# Minibinder design review: a Streptomycetaceae PIN domain-containing protein

The target was a PIN domain-containing protein from Streptomycetaceae.

Target sequence: MRVFIETYKAIRARHRAARQAGLRSYTVVLDWTAKVLVDHDYEPEVVTVRASSPLAAEMNALLDVARAHAKATGQFGGLEGRALLLAATSHLKVLATFDGAHSPVHSDHF

Starting binder sequence: SNNAALLAKAHALISEGPEENAEEIYELFKEMPESVYDQIEDYINELKAEGDEDAEDFEELFEEFKKQQ

Backbone model:
């Protein structure tokens, strides 16, 4: 029993690793919409995500930033999942998506 | 740059009711360039792999949309 379960877990871990290996790193730059910036002095967000395509990376980045922002400020309070993603698109916009994992070495509102 | 917003809205409408919102979902797909259709498929496949409850409706609507183009 225990040996069989441990072998099964190793197989599952290998499958997860192969799925993860099929994803690529993207760096997504998000800015806040003009509507948000009327009342807030927020700066652009630079997010590295793993995804199967640039569009999927942008979706994941929007959600990640919205979750972090909701946690920090209470904005988007009570929304989750797809409702949160939709709300994020009314507050954030994708400025650029770069292939690869990148960190800004200089930022002047970007 | 607007494609993520369009796709997020389409996804939200699918979650709300794919049959009730089918016309609006199709219009959102029409706003997206053909150059991103493979990336939309990649997103749908990510949803399928995660067991997302919307994945089958999403795939069916998008495949039907592509047939009608």
């Amino acid at each position: 029993m225990r040996v069989f379960i441990e072998t099964y877990k190793a197989i599952r871990a290998r499958h997860r690793a192969a799925r993860q290996a099929g994803l690529r790193s993207y760096t997504v730059v998000l800015d806040w919409t003009a509507k948000v910036l009327v009342d807030h002095d927020y700066e652009p967000e630079v997010v590295t995500v793993r995804a199967s395509s640039p569009l999927a990376a942008e979706m994941n980045a929007l959600l990640d930033v919205a979750r972090a922002h909701a946690k920090a400020t209470g904005q988007f309070g009570g929304l989750e999942g797809r409702a949160l993603l939709l709300a994020a698109t009314s507050h954030l916009k994708v400025l650029a998506t770069f292939d690869g994992a990148h960190s800004p070495v200089h930022s002047d509102h970007f | 740059s607007n494609n993520a917003a369009l796709l997020a809205k389409a996804h939200a409408l699918i979650s709300e009711g794919p049959e009730e919102n089918a016309e609006e979902i199709y219009e959102l797909f029409k706003e997206m360039p053909e150059s991103v259709y493979d990336q939309i498929e990649d997103y749908i496949n990510e949803l399928k792999a995660e067991g997302d409850e919307d994945a089958e409706d999403f795939e069916e609507l998008f495949e039907e949309f592509k047939k009608q183009q």

All structures and binding effects described here were predicted by computation, not measured.

## Binder helices 1 and 3

L7W, in helix 1, weakened predicted binding to the target. Neither this design nor the starting binder, which served as the first reference, could be placed reliably on the target, so contacts offered no explanation.

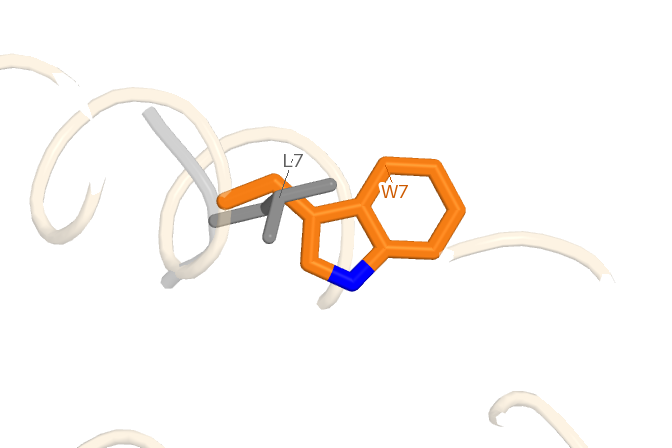
L7W, with the old side chain gray and the new one orange; target residues, blue in other close-ups, are too distant to be drawn. Each close-up shows one of several predicted models, with close polar atoms joined by dashes; some don't hold up in repeat predictions, and the text doesn't count them.

S15E, also in helix 1, likely made the binder looser than the reference. It added a negative charge, but the binding geometry was too uncertain to show what that charge met.

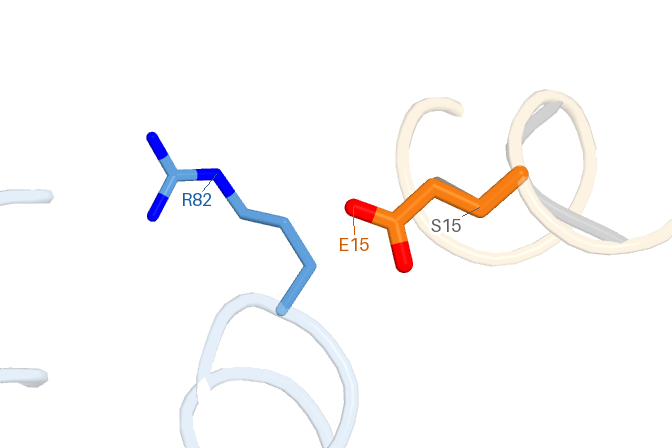
S15E beside target R82.

For predicted binding, E46F in helix 3 was harmful. An aromatic ring replaced a carboxylate, again without a dependable structure of the complex.

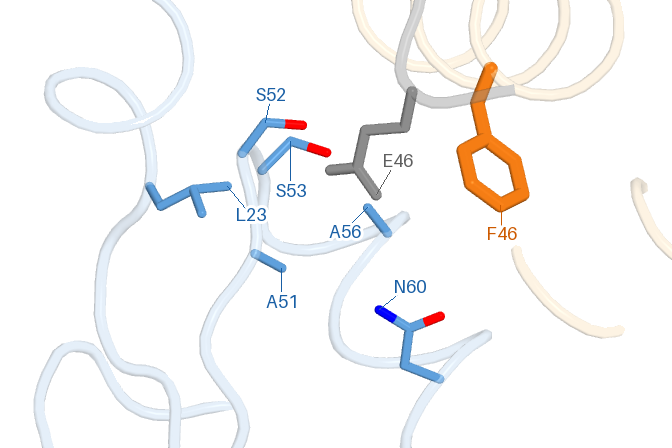
E46F with target L23, A51, S52, S53, A56 and N60.

The complex bearing N3V was likely looser than the reference complex. Valine is a poor helix former, but with the binder's placement unresolved, the cause of this loss near the start of helix 1 stayed unknown.

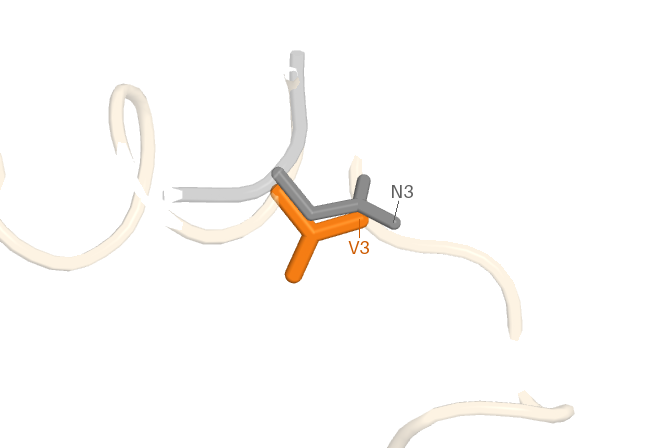
N3V, with no target residue near enough to draw.

The model indicated that S15Q, Q39Y and D42H together weakened the interface. The first lay in helix 1 and the others in helix 3, and no trustworthy contacts separated their effects.

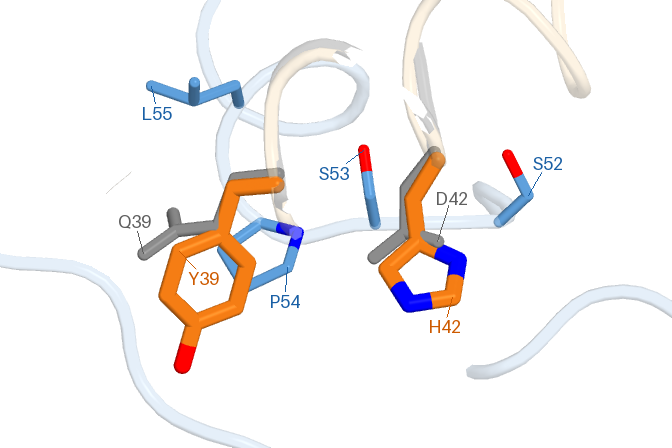
Q39Y and D42H with target S52, S53, P54 and L55.

The L47P design's predicted affinity was lower than the reference's. Proline lacks the backbone NH that a helix uses for hydrogen bonding and may have distorted helix 3. Docking remained uncertain, and the starting binder was still the reference.

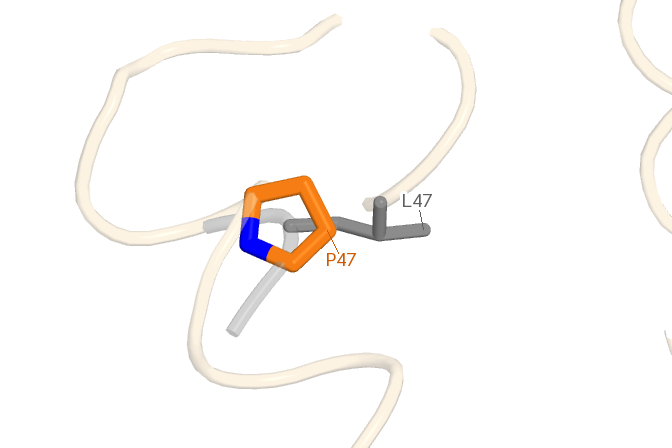
L47P, with no target residue in drawing range.

A12F, Q39Y and E46I together strengthened predicted binding, and this design became the reference. The binder now had a well-defined position. In helix 1, F12 rested against target A83 and L86. In helix 3, Y39 lay along target S53, P54 and L55, while I46 only grazed target S52 and A56. Covering nonpolar surface with a phenyl ring was a plausible source of the gain, but this design alone could not apportion credit.

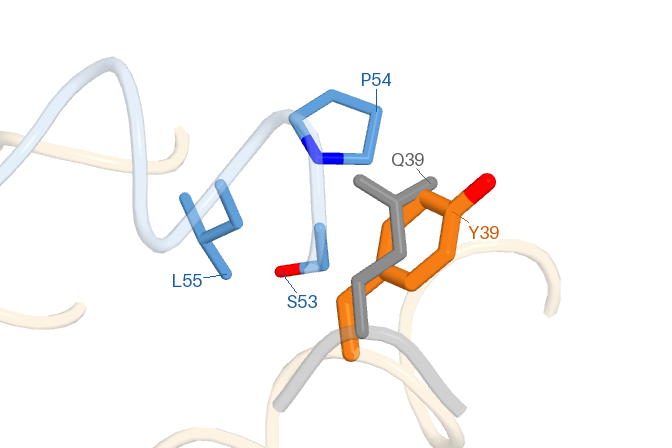
Q39Y with target S53, P54 and L55.

A4E, L7P and K9L, all in helix 1, likely made the binder far looser, and were dropped. In the reference, A4 had skimmed the target, L7 had met target L55 and M59, and K9 had leaned on target L86. The mutant could no longer be placed reliably. Proline may have both disrupted the helix and removed a hydrophobic contact, although its effect was not isolated.

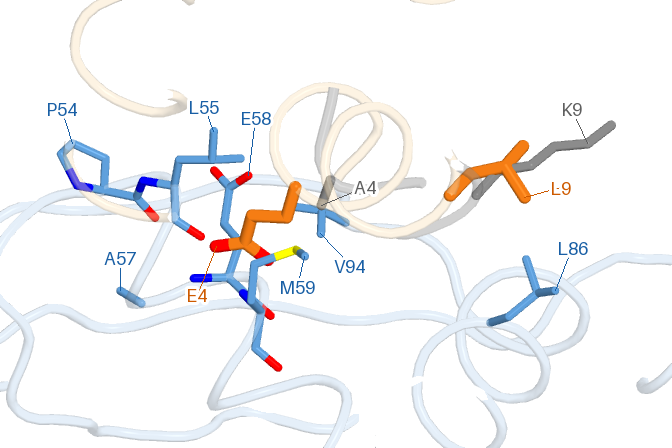
K9L and A4E laid onto the reference pose, with target residues including L55, E58, M59 and L86.

## Helix 3 and the target's S52 loop

For predicted binding, I46E was beneficial, and this return to the starting residue was carried forward. Where isoleucine had made glancing contact, glutamate fitted against target L23, A51 and S52, and hydrogen-bonded to target N60 and to both the backbone and side chain of target S52. Nearby, binder D42 exchanged its earlier hydrogen bonds to target S52 and S53 for one from its backbone to S52 and packing against S53. Binder Y43 gained contact with target A56. The site apparently suited a hydrogen-bond acceptor better than a hydrocarbon.

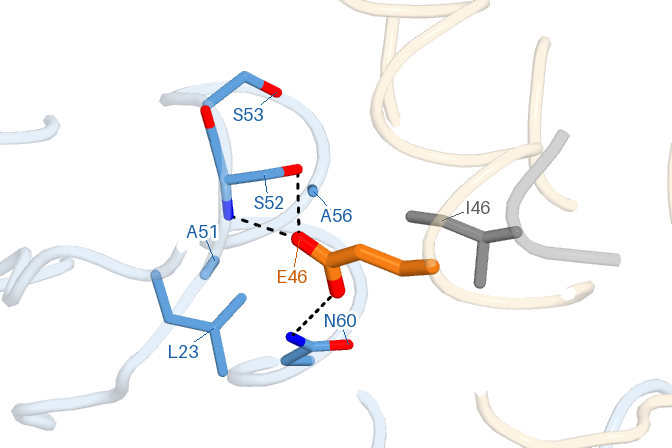
I46E with target L23, A51, S52, S53, A56 and N60.

With A49E, in helix 3, the complex was likely looser than with the reference. Alanine had sat against target R19, whereas glutamate scarcely touched it and formed no salt bridge. A nearby opposite charge was seemingly not enough, and A49 stayed.

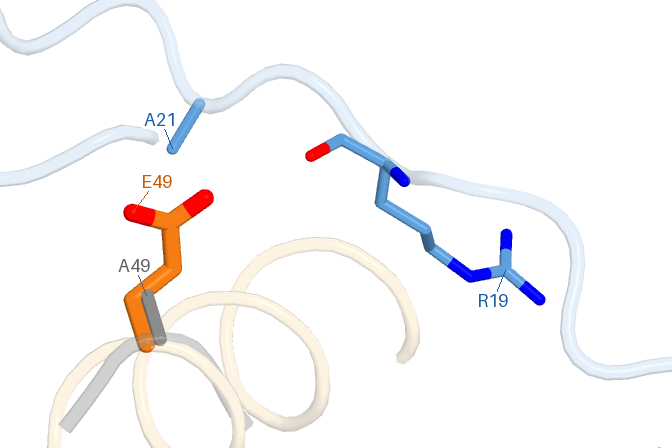
A49E with target R19 and A21.

In the model, A5T, D42Y and D52E weakened the interface, so none was kept. T5 in helix 1 preserved contact with target T89, and E52 in a binder loop preserved the salt bridge to target R82. Y42 still met target S53 but lost the backbone hydrogen bond to target S52. Elsewhere, binder E46 lost its bond to target N60 and binder E53 its salt bridge to target R82. These losses may have outweighed a new salt bridge between binder E50 and target R19, but no single mutation could be blamed.

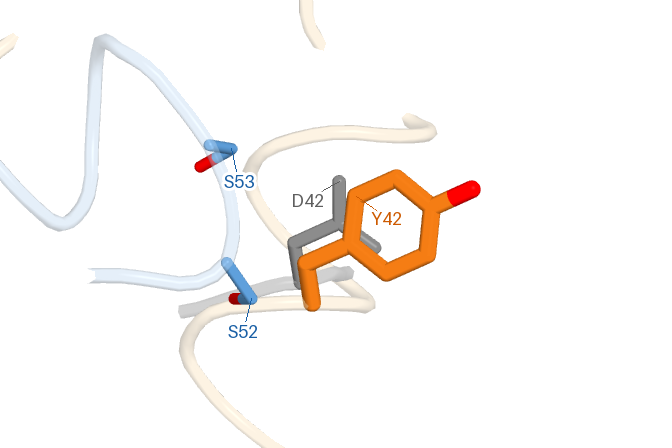
D42Y with target S52 and S53.

The E46K design's computed affinity was far lower than the reference's, and E46 was retained. No credible binding geometry remained. Lysine reversed the charge, and its side chain could not accept hydrogen bonds from target S52 and N60, which probably removed an anchor for helix 3.

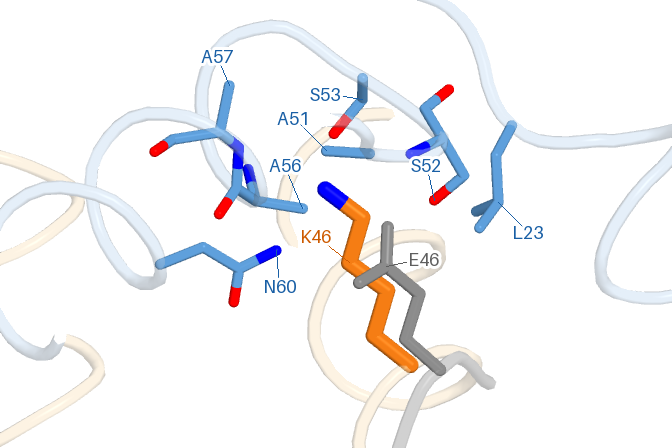
E46K laid onto the reference pose, with target residues including L23, A51, S52 and N60.

## Around target L55, R82 and S52

L7V, D42K and Y43F together greatly weakened predicted binding and were discarded. In the reference, L7 had contacted target L55 and M59, D42 target S52 and S53, and Y43 target A56 and M59. With the mutant's placement uncertain, the shorter side chain, the reversed charge and the missing hydroxyl all remained possible causes.

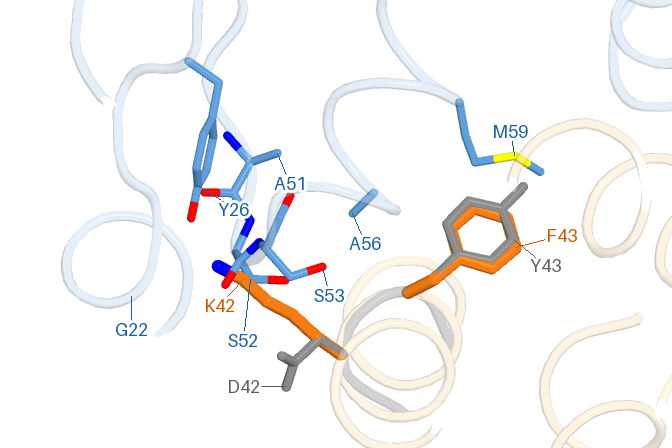
Y43F and D42K laid onto the reference pose, with target residues including S52, S53, A56 and M59.

Y39Q likely made the binder tighter, and gave the next reference. Glutamine kept tyrosine's contacts with target S53, P54 and L55 and added a hydrogen bond to the L55 backbone, suggesting that a flexible amide suited the start of this target helix better than a ring. Binder D42 gained packing against target S52, while binder A49 lost its packing against target R19.

This reference differed from the starting binder only by A12F. That singled out F12 as the useful part of the earlier triple mutation, whose other changes had each been reversed with a predicted gain.

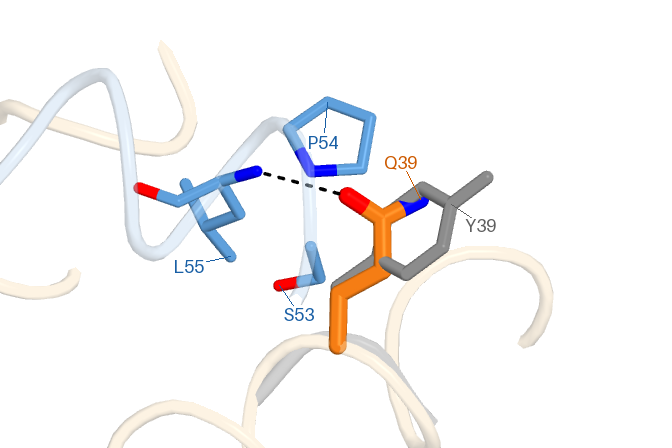
Y39Q with target S53, P54 and L55.

For predicted binding, H11M in helix 1 was highly beneficial, and it joined the reference. Histidine had lain against target R82; methionine held that contact and also reached target L85. Its flexible, nonpolar chain probably fitted the leucine and the aliphatic stem of the arginine better than a polar ring had. The gain came even though binder D42 gave up its packing against target S52.

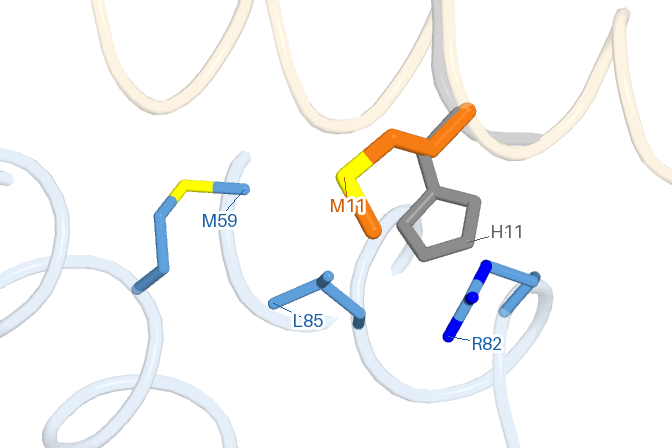
H11M with target M59, R82 and L85.

The model indicated that I40V, in helix 3, left the interface about as strong as before, so the reference kept I40. Both side chains only brushed target L55, which may be why removing a methyl group mattered little.

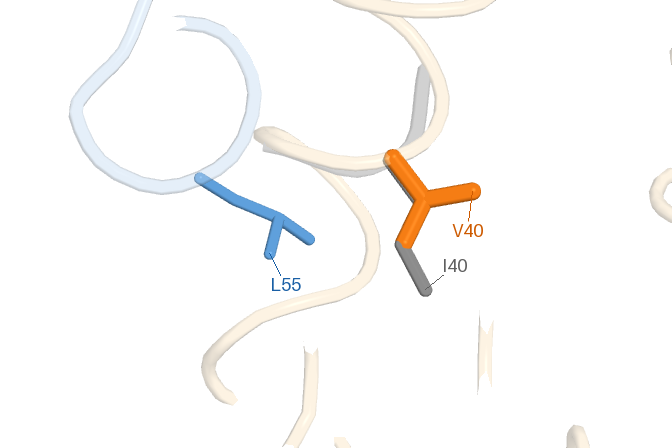
I40V beside target L55.

The E46L design's expected affinity was lower than the reference's, and it was not adopted. Leucine lost glutamate's hydrogen bonds and made only marginal contact with target S52 and A56. Binder M11 also lost packing against target L85, and binder F12 against target R82, while binder D42 changed how it hydrogen-bonded to target S52. New contacts to target R82, from the binder's M11 backbone and D54, apparently did not compensate. As with phenylalanine and isoleucine, a nonpolar side chain seemed unable to replace the carboxylate.

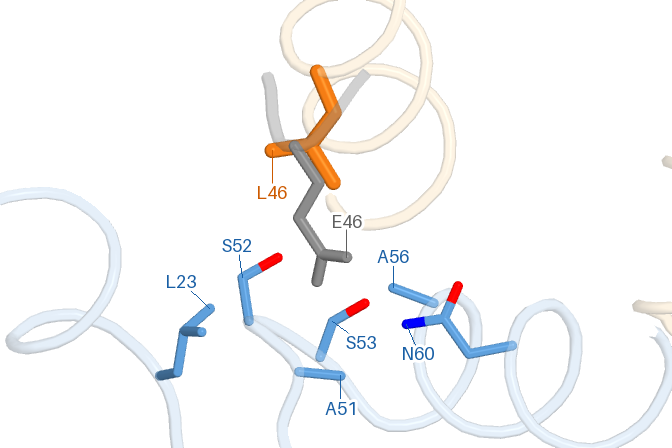
E46L with target L23, A51, S52, S53, A56 and N60.

## The interface as a whole

The best design was the starting binder with H11M and A12F. It was predicted to bind far better than the start, through a confidently modelled interface.

Final binder sequence: SNNAALLAKAMFLISEGPEENAEEIYELFKEMPESVYDQIEDYINELKAEGDEDAEDFEELFEEFKKQQ

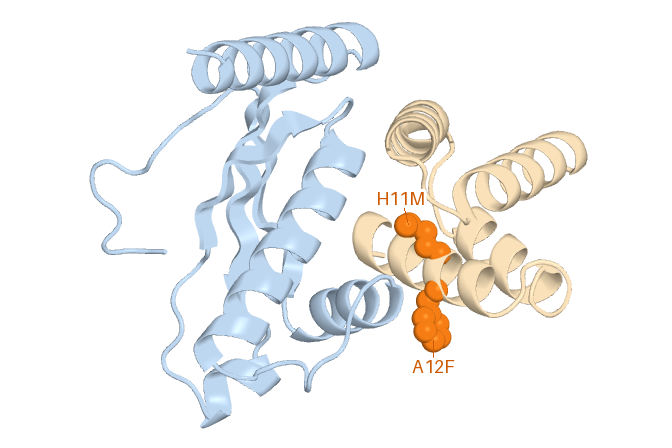
The final complex, with the target pale blue, the binder pale orange and the H11M and A12F side chains as orange spheres.

On helix 1, the predictions favored sizeable nonpolar side chains at positions 11 and 12: methionine against target R82 and L85, and phenylalanine against target R82, A83 and L86. Binder A5, A8, K9 and S15 lined the same target helix, L7 met target L55 and M59, and the binder loop residue D52 paired with target R82.

On helix 3, they favored polar side chains able to hydrogen-bond to the target's backbone: glutamine at 39, reaching target L55, and glutamate at 46, engaging target S52 as well as N60. Glutamate outperformed every alternative tried there. Alanine was preferred to glutamate at 49, while position 40 tolerated valine. Binder D42 and Y43 also made contacts, but were changed only alongside other residues, so their individual requirements remained open.

The predictions argued against a nonpolar or positive residue at binder position 46, tyrosine at 39, tryptophan at 7, glutamate at 15, valine at 3, and proline within either contacting helix.